User: An isoleucine on one helix of my target, bacterial tRNA(adenine(34)) deaminase, sits ringed by the side chains of a minibinder.

The target sequence is: MTNDIYFMTLAIEEAKKAAQLGEVPIGAIITKDDEVIARAHNLRETLQQPTAHAEHIAIERAAKVLGSWRLEGCTLYVP

The starting binder is: MKIKRSKYSPKEMKQAFKAIDLFKSGSVEEFIELLKQVDSPETIEMLAMRFLDVKNLSEEEREEVVEVAKELIKERENQ

Predicted structure:
Amino acid sequence: MTNDIYFMTLAIEEAKKAAQLGEVPIGAIITKDDEVIARAHNLRETLQQPTAHAEHIAIERAAKVLGSWRLEGCTLYVP
Amino acid sequence: MKIKRSKYSPKEMKQAFKAIDLFKSGSVEEFIELLKQVDSPETIEMLAMRFLDVKNLSEEEREEVVEVAKELIKERENQ
């Protein structure tokens, strides 16, 4: 059930959430073994944190889920 | 970690945001009209696949969306 198009669509859905918050419309999805393990969208203005980019947040969330920062076998989708 | 980025034009991102709004409260007819305005066969496929996945459609409605999307993709690829 691998579908890069499907996962990219989910990342676009996250980007829309960022846009609705007045953020730059950036979203990110991280998968492992064809399963979504993290999703995020830009929150820099909302949280007033310069590191709250969609990609950075998604990576941190994936690392927490896996218990490892290495993210081996993961794929990051960014529109 | 693998990174997959897609390049969507501003027009295509706007169309994708509109389509996502239709996932929640739009009719099949509204979605089909949006698809007819999309130029890229890849984007048509992406939006249709997601609509079919998230929208609670009758079998008849599902067949209509699939048929329209296939015809549009074929038309775009012949141009």

How do they fit together?

Expert: All structures and binding effects here are computed, not measured. That isoleucine is target Ile12, and the binder's first and third helices lie against the helix carrying it. The binder's opening strand pairs with a target strand through backbone hydrogen bonds to Cys74, Leu76 and Val78. Each binder mutant is compared with the template, meaning the best design so far.

User: Binder Arg5 forms a salt bridge with target Glu55, and binder Ile20 rests on target Ile12, Glu13 and Lys16. Is the R5I, I20L mutant predicted to bind more strongly?

Expert: No, it appears to bind more weakly, and it has no reliable pose. Isoleucine cannot keep the salt bridge, though leucine's different branching may also matter.

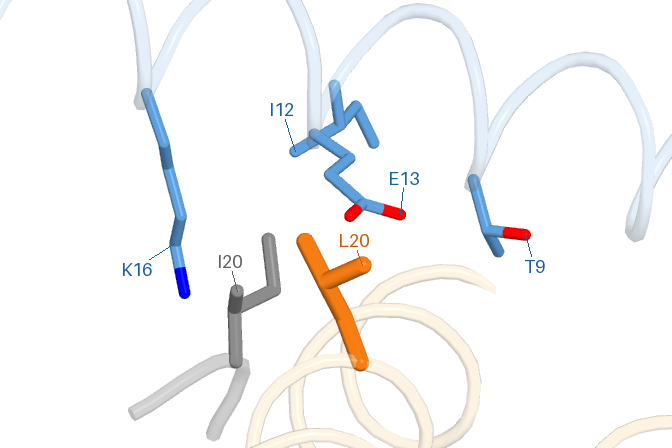
I20L is shown with the old side chain gray, the new one orange, and target Thr9, Ile12, Glu13 and Lys16 blue. These views use one predicted model apiece and draw its polar contacts as dashes; the text follows the consensus of the predictions, so the two can differ.

User: Binder Arg50, on the third helix, touches target Tyr6 and Thr9 and pairs with Glu13. Classify R5I with R50Y as enhancing, reducing or neutral for predicted affinity.

Expert: Affinity-reducing in the model. The new contacts are uncertain, but giving up the salt bridges to both target Glu55 and Glu13 is a plausible cost.

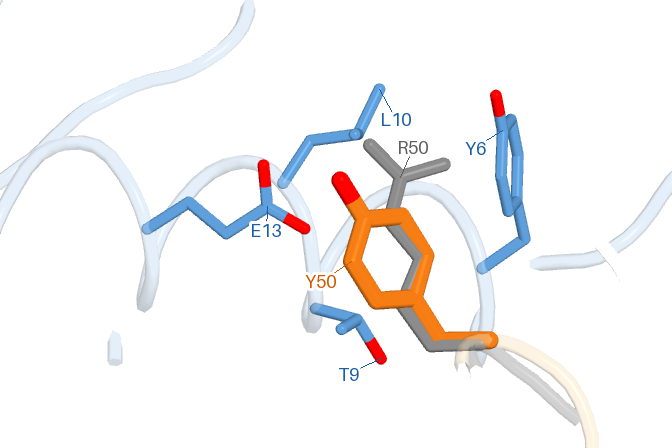
R50Y is overlaid on the template's pose beside target Tyr6, Thr9, Leu10 and Glu13.

User: Binder Met1 nestles among target Ile59, Leu71, Cys74, Thr75 and Leu76, while binder Lys2 joins the strand pairing and touches target Thr75. Do M1F and K2R tighten or loosen the modelled complex?

Expert: Neither, so the template stays. Binder Phe1 reaches the same largely hydrophobic patch, apart from target Thr75, and binder Arg2 keeps lysine's contacts. Both substitutions seem to preserve the local chemistry.

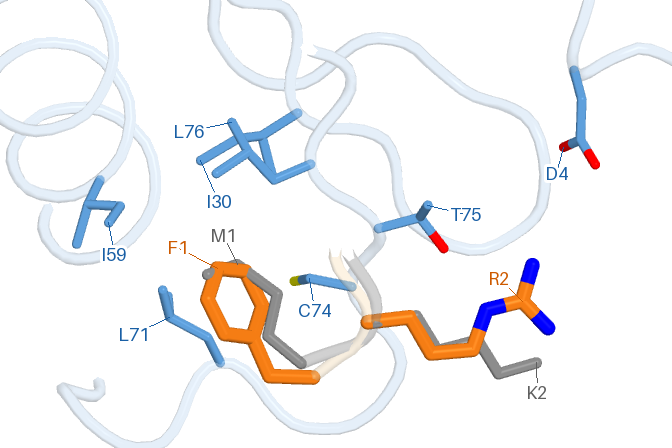
M1F and K2R appear with target Ile59, Leu71, Cys74, Thr75 and Leu76.

User: Binder Ser6, in a loop, touches target Met8 and bonds to the Val78 backbone. Binder Ala16, on the first helix, grazes target Ile12. True or false: the S6V, A16G mutant is predicted to bind less tightly than the template.

Expert: True, and no dependable pose emerges. Branched valine may crowd the loop, or glycine may destabilize the helix.

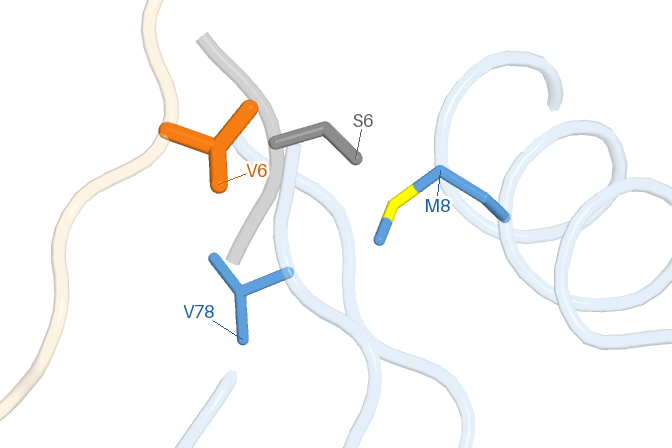
S6V is overlaid on the template's pose near target Met8 and Val78.

User: A16S and R50E replace that same alanine and the arginine paired with target Glu13. Is this mutant predicted to bind more strongly?

Expert: No, it appears weaker, and its placement is unresolved. Glutamate could repel target Glu13, while serine brings a polar group close to hydrophobic Ile12.

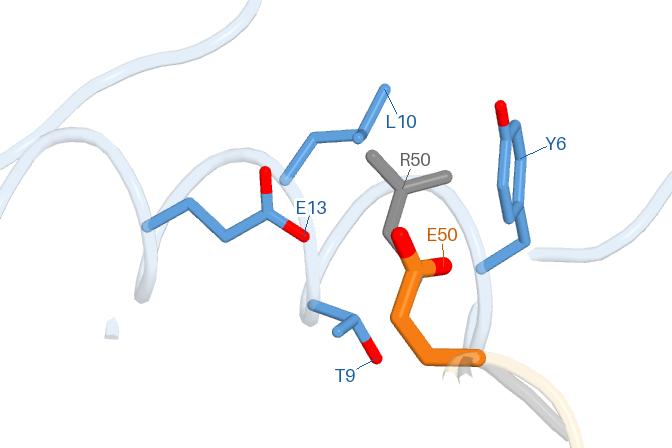
R50E is overlaid on the template's pose beside target Tyr6, Thr9, Leu10 and Glu13.

User: Binder Ile3, in the strand, leans on target Leu76. How would you classify the predicted affinity effect of I3L with R50A, which removes the bridge to target Glu13?

Expert: Neutral, so neither is kept. Binder Leu3 still meets target Leu76, and binder Ala50 only skims target Ile5 and Thr9. Binder Ala16 takes over from Met46 against target Ile12, and binder Phe23 reaches target Thr9. The arginine's bridge looks dispensable, perhaps because its neighbours compensate.

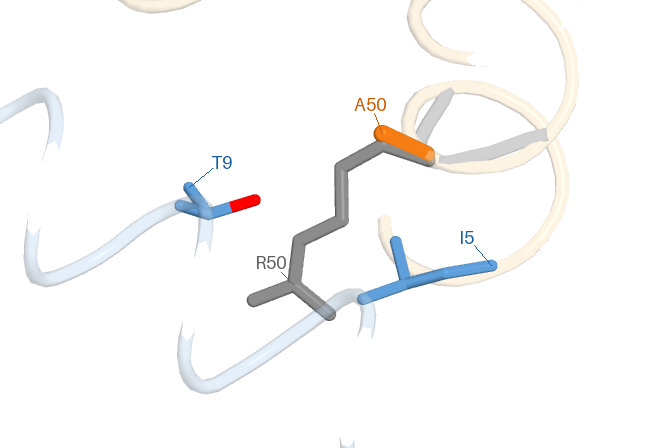
R50A appears near target Ile5 and Thr9, with the old binder laid onto the new pose.

User: Binder Phe17, on the first helix, lies against target Ile12, Ala15, Lys16 and Pro25. Binder Glu45, on the third, brushes target Ile5. In the model, do F17M and E45D tighten or loosen the complex?

Expert: They loosen it, leaving no trustworthy pose. Flexible methionine may cover that patch less well than a ring, although the aspartate could contribute.

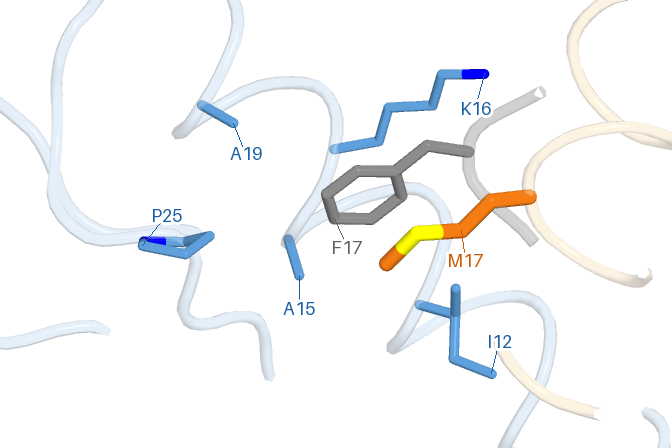
F17M is shown among target Ile12, Ala15, Lys16, Ala19 and Pro25.

User: R5W replaces the partner of target Glu55, and F17E replaces that same ring. True or false: this mutant is expected to bind less tightly.

Expert: True. Its contacts cannot be assigned, but a lost salt bridge and a charge on a mostly nonpolar patch are both likely liabilities.

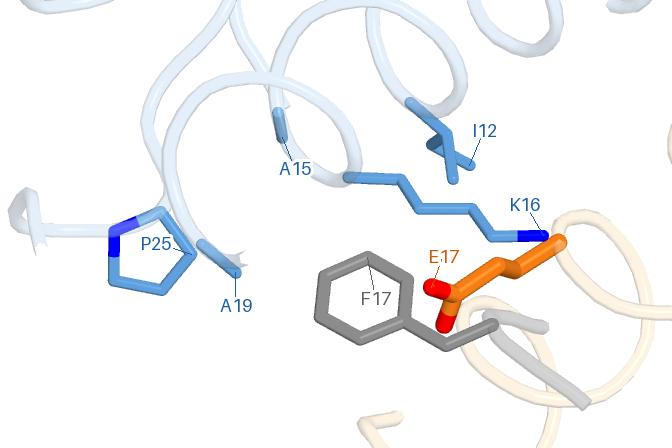
F17E is shown among target Ile12, Ala15, Lys16, Ala19 and Pro25.

User: Binder Lys2 and Ser6 both bond to the target strand, and they touch target Thr75 and Met8 respectively. Is the K2N, S6G mutant predicted to bind more strongly?

Expert: Yes, it appears stronger and becomes the template. Binder Asn2 keeps lysine's contacts, while Gly6 holds the bond to target Val78 but leaves Met8. The contacts don't explain the gain, though glycine might ease backbone strain in the loop.

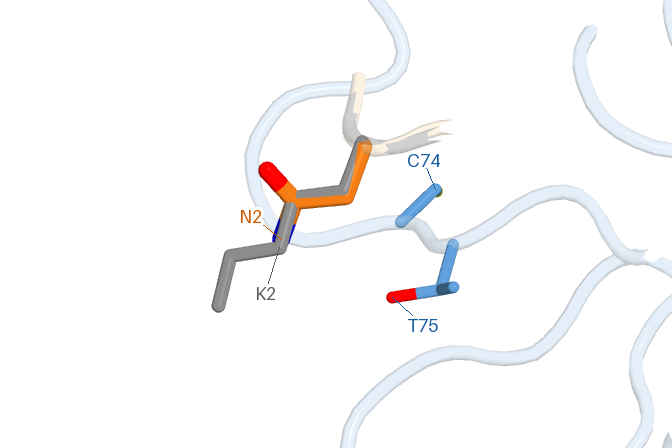
K2N is shown beside target Cys74 and Thr75.

User: Binder Ala16 still just grazes target Ile12, and binder Arg50 meets target Tyr6, Thr9 and Glu13. Classify A16L with R50W by predicted affinity.

Expert: Affinity-enhancing, by a large computed margin, and both are carried forward. Binder Leu16 settles against target Ile12, and binder Trp50 spreads over target Met1, Thr9, Ile12 and Glu13. Binder Asp53 gains target Met1, while binder Met46 loses target Ile5. Larger hydrophobic side chains probably bury the target helix better, but the credit cannot be divided between them.

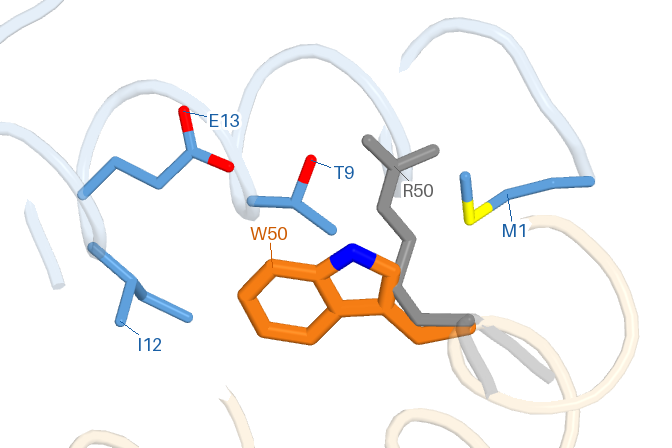
R50W appears with target Met1, Thr9, Ile12 and Glu13, with the old binder laid onto the new pose.

User: Binder Phe17 now includes target Ala19 in its patch, and binder Ile20 touches target Glu13 and Lys16. Do F17E and I20E tighten or loosen the modelled complex?

Expert: They loosen it greatly, and no clear pose remains. Any attraction to target Lys16 is probably outweighed by lost hydrophobic contact and repulsion from Glu13.

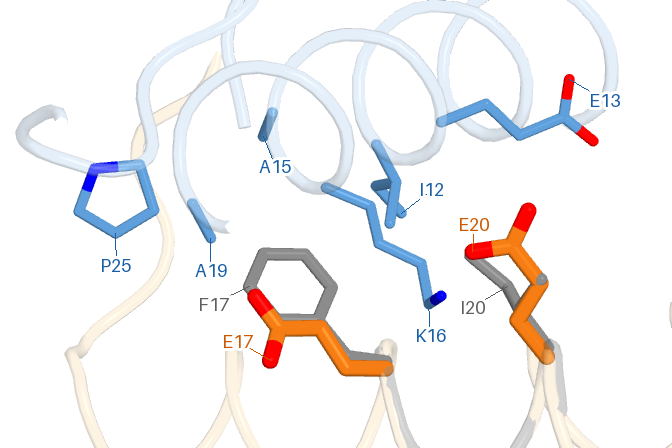
F17E and I20E are overlaid on the template's pose near target Ile12, Glu13, Lys16 and Pro25.

User: Binder Ile3 contacts target Leu76, and binder Met13, on the first helix, contacts target Pro79. True or false: the I3Y, M13I mutant is predicted to bind less tightly.

Expert: True, far less tightly, with its position in doubt. Tyrosine may be too bulky there, or isoleucine may lack methionine's reach.

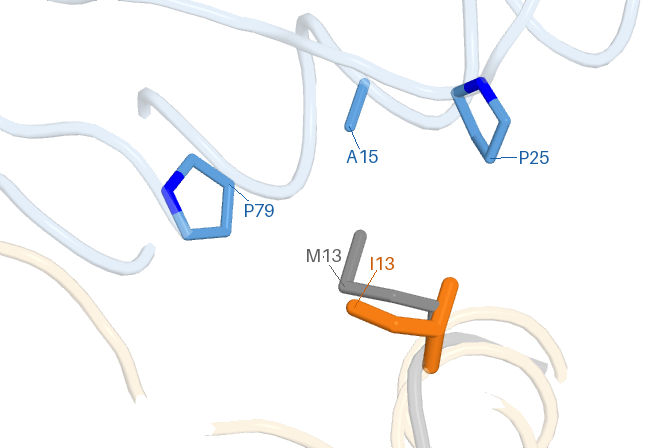
M13I is shown near target Ala15, Pro25 and Pro79.

User: Binder Arg5 still pairs with target Glu55, and binder Met46, on the third helix, covers target Ile12. Is the R5V, M46Q mutant predicted to bind more strongly?

Expert: No, it appears much weaker and cannot be placed reliably. Valine forfeits the salt bridge, and glutamine puts an amide at a hydrophobic contact. Either could be responsible.

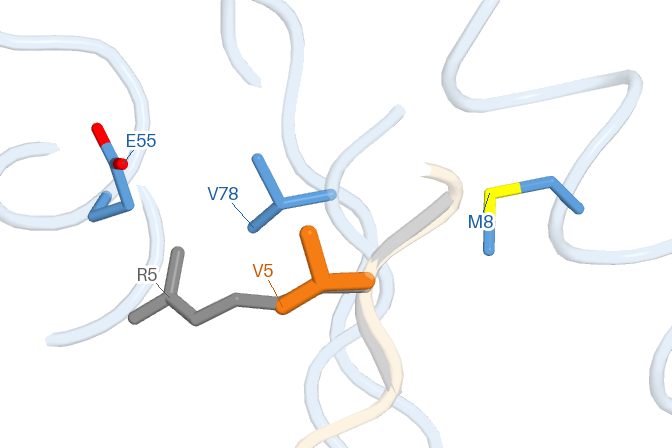
R5V is shown with target Met8, Glu55 and Val78.

User: Binder Tyr8, in the loop, touches target Met8, Ile12 and Pro79, while binder Trp50 lies along the target helix. How does Y8F with W50R classify for predicted affinity?

Expert: Strongly affinity-reducing in the model. Binder Phe8 keeps target Met8 and Pro79 but loses Ile12. Binder Arg50 touches only target Tyr6, and binder Asp53 leaves target Met1. Uncovering target Ile12 may be the cost, and both substitutions share in that.

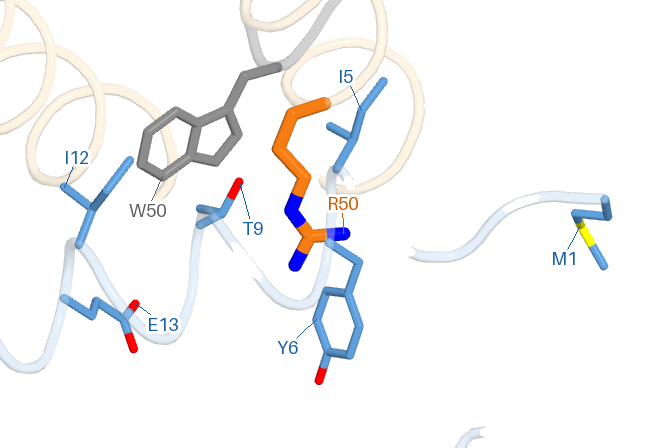
W50R is shown with target Met1, Tyr6, Thr9, Ile12 and Glu13.

User: Binder Asn2 bonds to target Cys74 and Leu76 and touches Thr75. Binder Phe23, on the first helix, makes no consistent target contact. In the model, do N2K and F23M tighten or loosen the complex?

Expert: They tighten it, and this becomes the template. Binder Lys2 makes the same contacts as asparagine, and Met23 has no lasting contact either. Binder Met1 gains target Thr75, while binder Trp50 loses target Met1. These shifts leave the improvement unexplained.

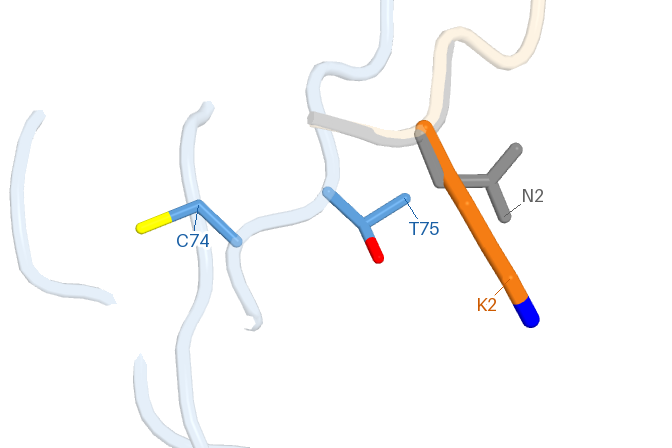
N2K is shown beside target Cys74 and Thr75.

User: Binder Lys4 forms a salt bridge with target Asp4, touches Thr75 and Tyr77, and bonds to the Leu76 and Val78 backbone. Binder Ile20 rests on target Ile12, Glu13 and Lys16. True or false: the K4R, I20T mutant is predicted to bind less tightly.

Expert: False; computed binding is roughly equal, so the template stays. Binder Arg4 keeps all those contacts except target Thr75, and binder Thr20 hydrogen-bonds to target Lys16, perhaps offsetting lost packing. Binder Tyr8 loses target Ile12, and binder Trp50 trades target Glu13 for target Met1.

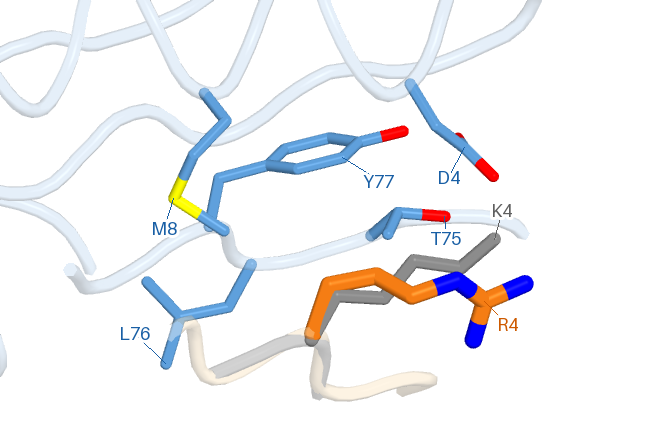
K4R is shown with target Asp4, Met8, Thr75, Leu76 and Tyr77.

User: Which design is best overall?

Expert: The template carrying S6G, A16L, F23M and R50W, with position 2 back to lysine. It has a confidently modelled interface and is predicted to bind far better than the start.

Its sequence is: MKIKRGKYSPKEMKQLFKAIDLMKSGSVEEFIELLKQVDSPETIEMLAMWFLDVKNLSEEEREEVVEVAKELIKERENQ

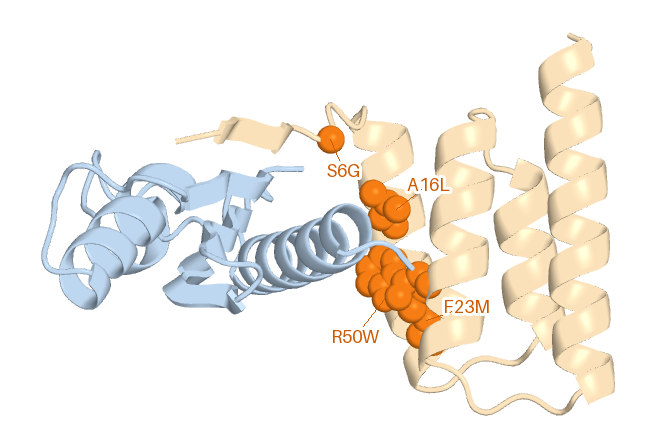
The whole final complex shows the target in pale blue, the binder in pale orange, and side chains that differ from the start as orange spheres.

User: What does this target want from a binder?

Expert: The predictions favor a strand paired with target Cys74 through Val78, with hydrophobic side chains at binder positions 1 and 3, a positive charge at 4 for target Asp4, and arginine at 5 for target Glu55. Glycine suits the loop at 6.

They also favor hydrophobic cover around target Ile12, supplied by binder Tyr8, Leu16, Phe17, Met46 and Trp50. Nearby, binder Met13 meets target Pro79, binder Asp21 pairs with target Lys16, and position 20 accepts isoleucine or threonine.

They disfavor mutants that lose binder Arg5, put glutamate at 17, 20 or 50, make 16 or 46 polar, or place tyrosine at 3 or valine at 6. Because the substitutions come in pairs, each single-position preference remains an inference.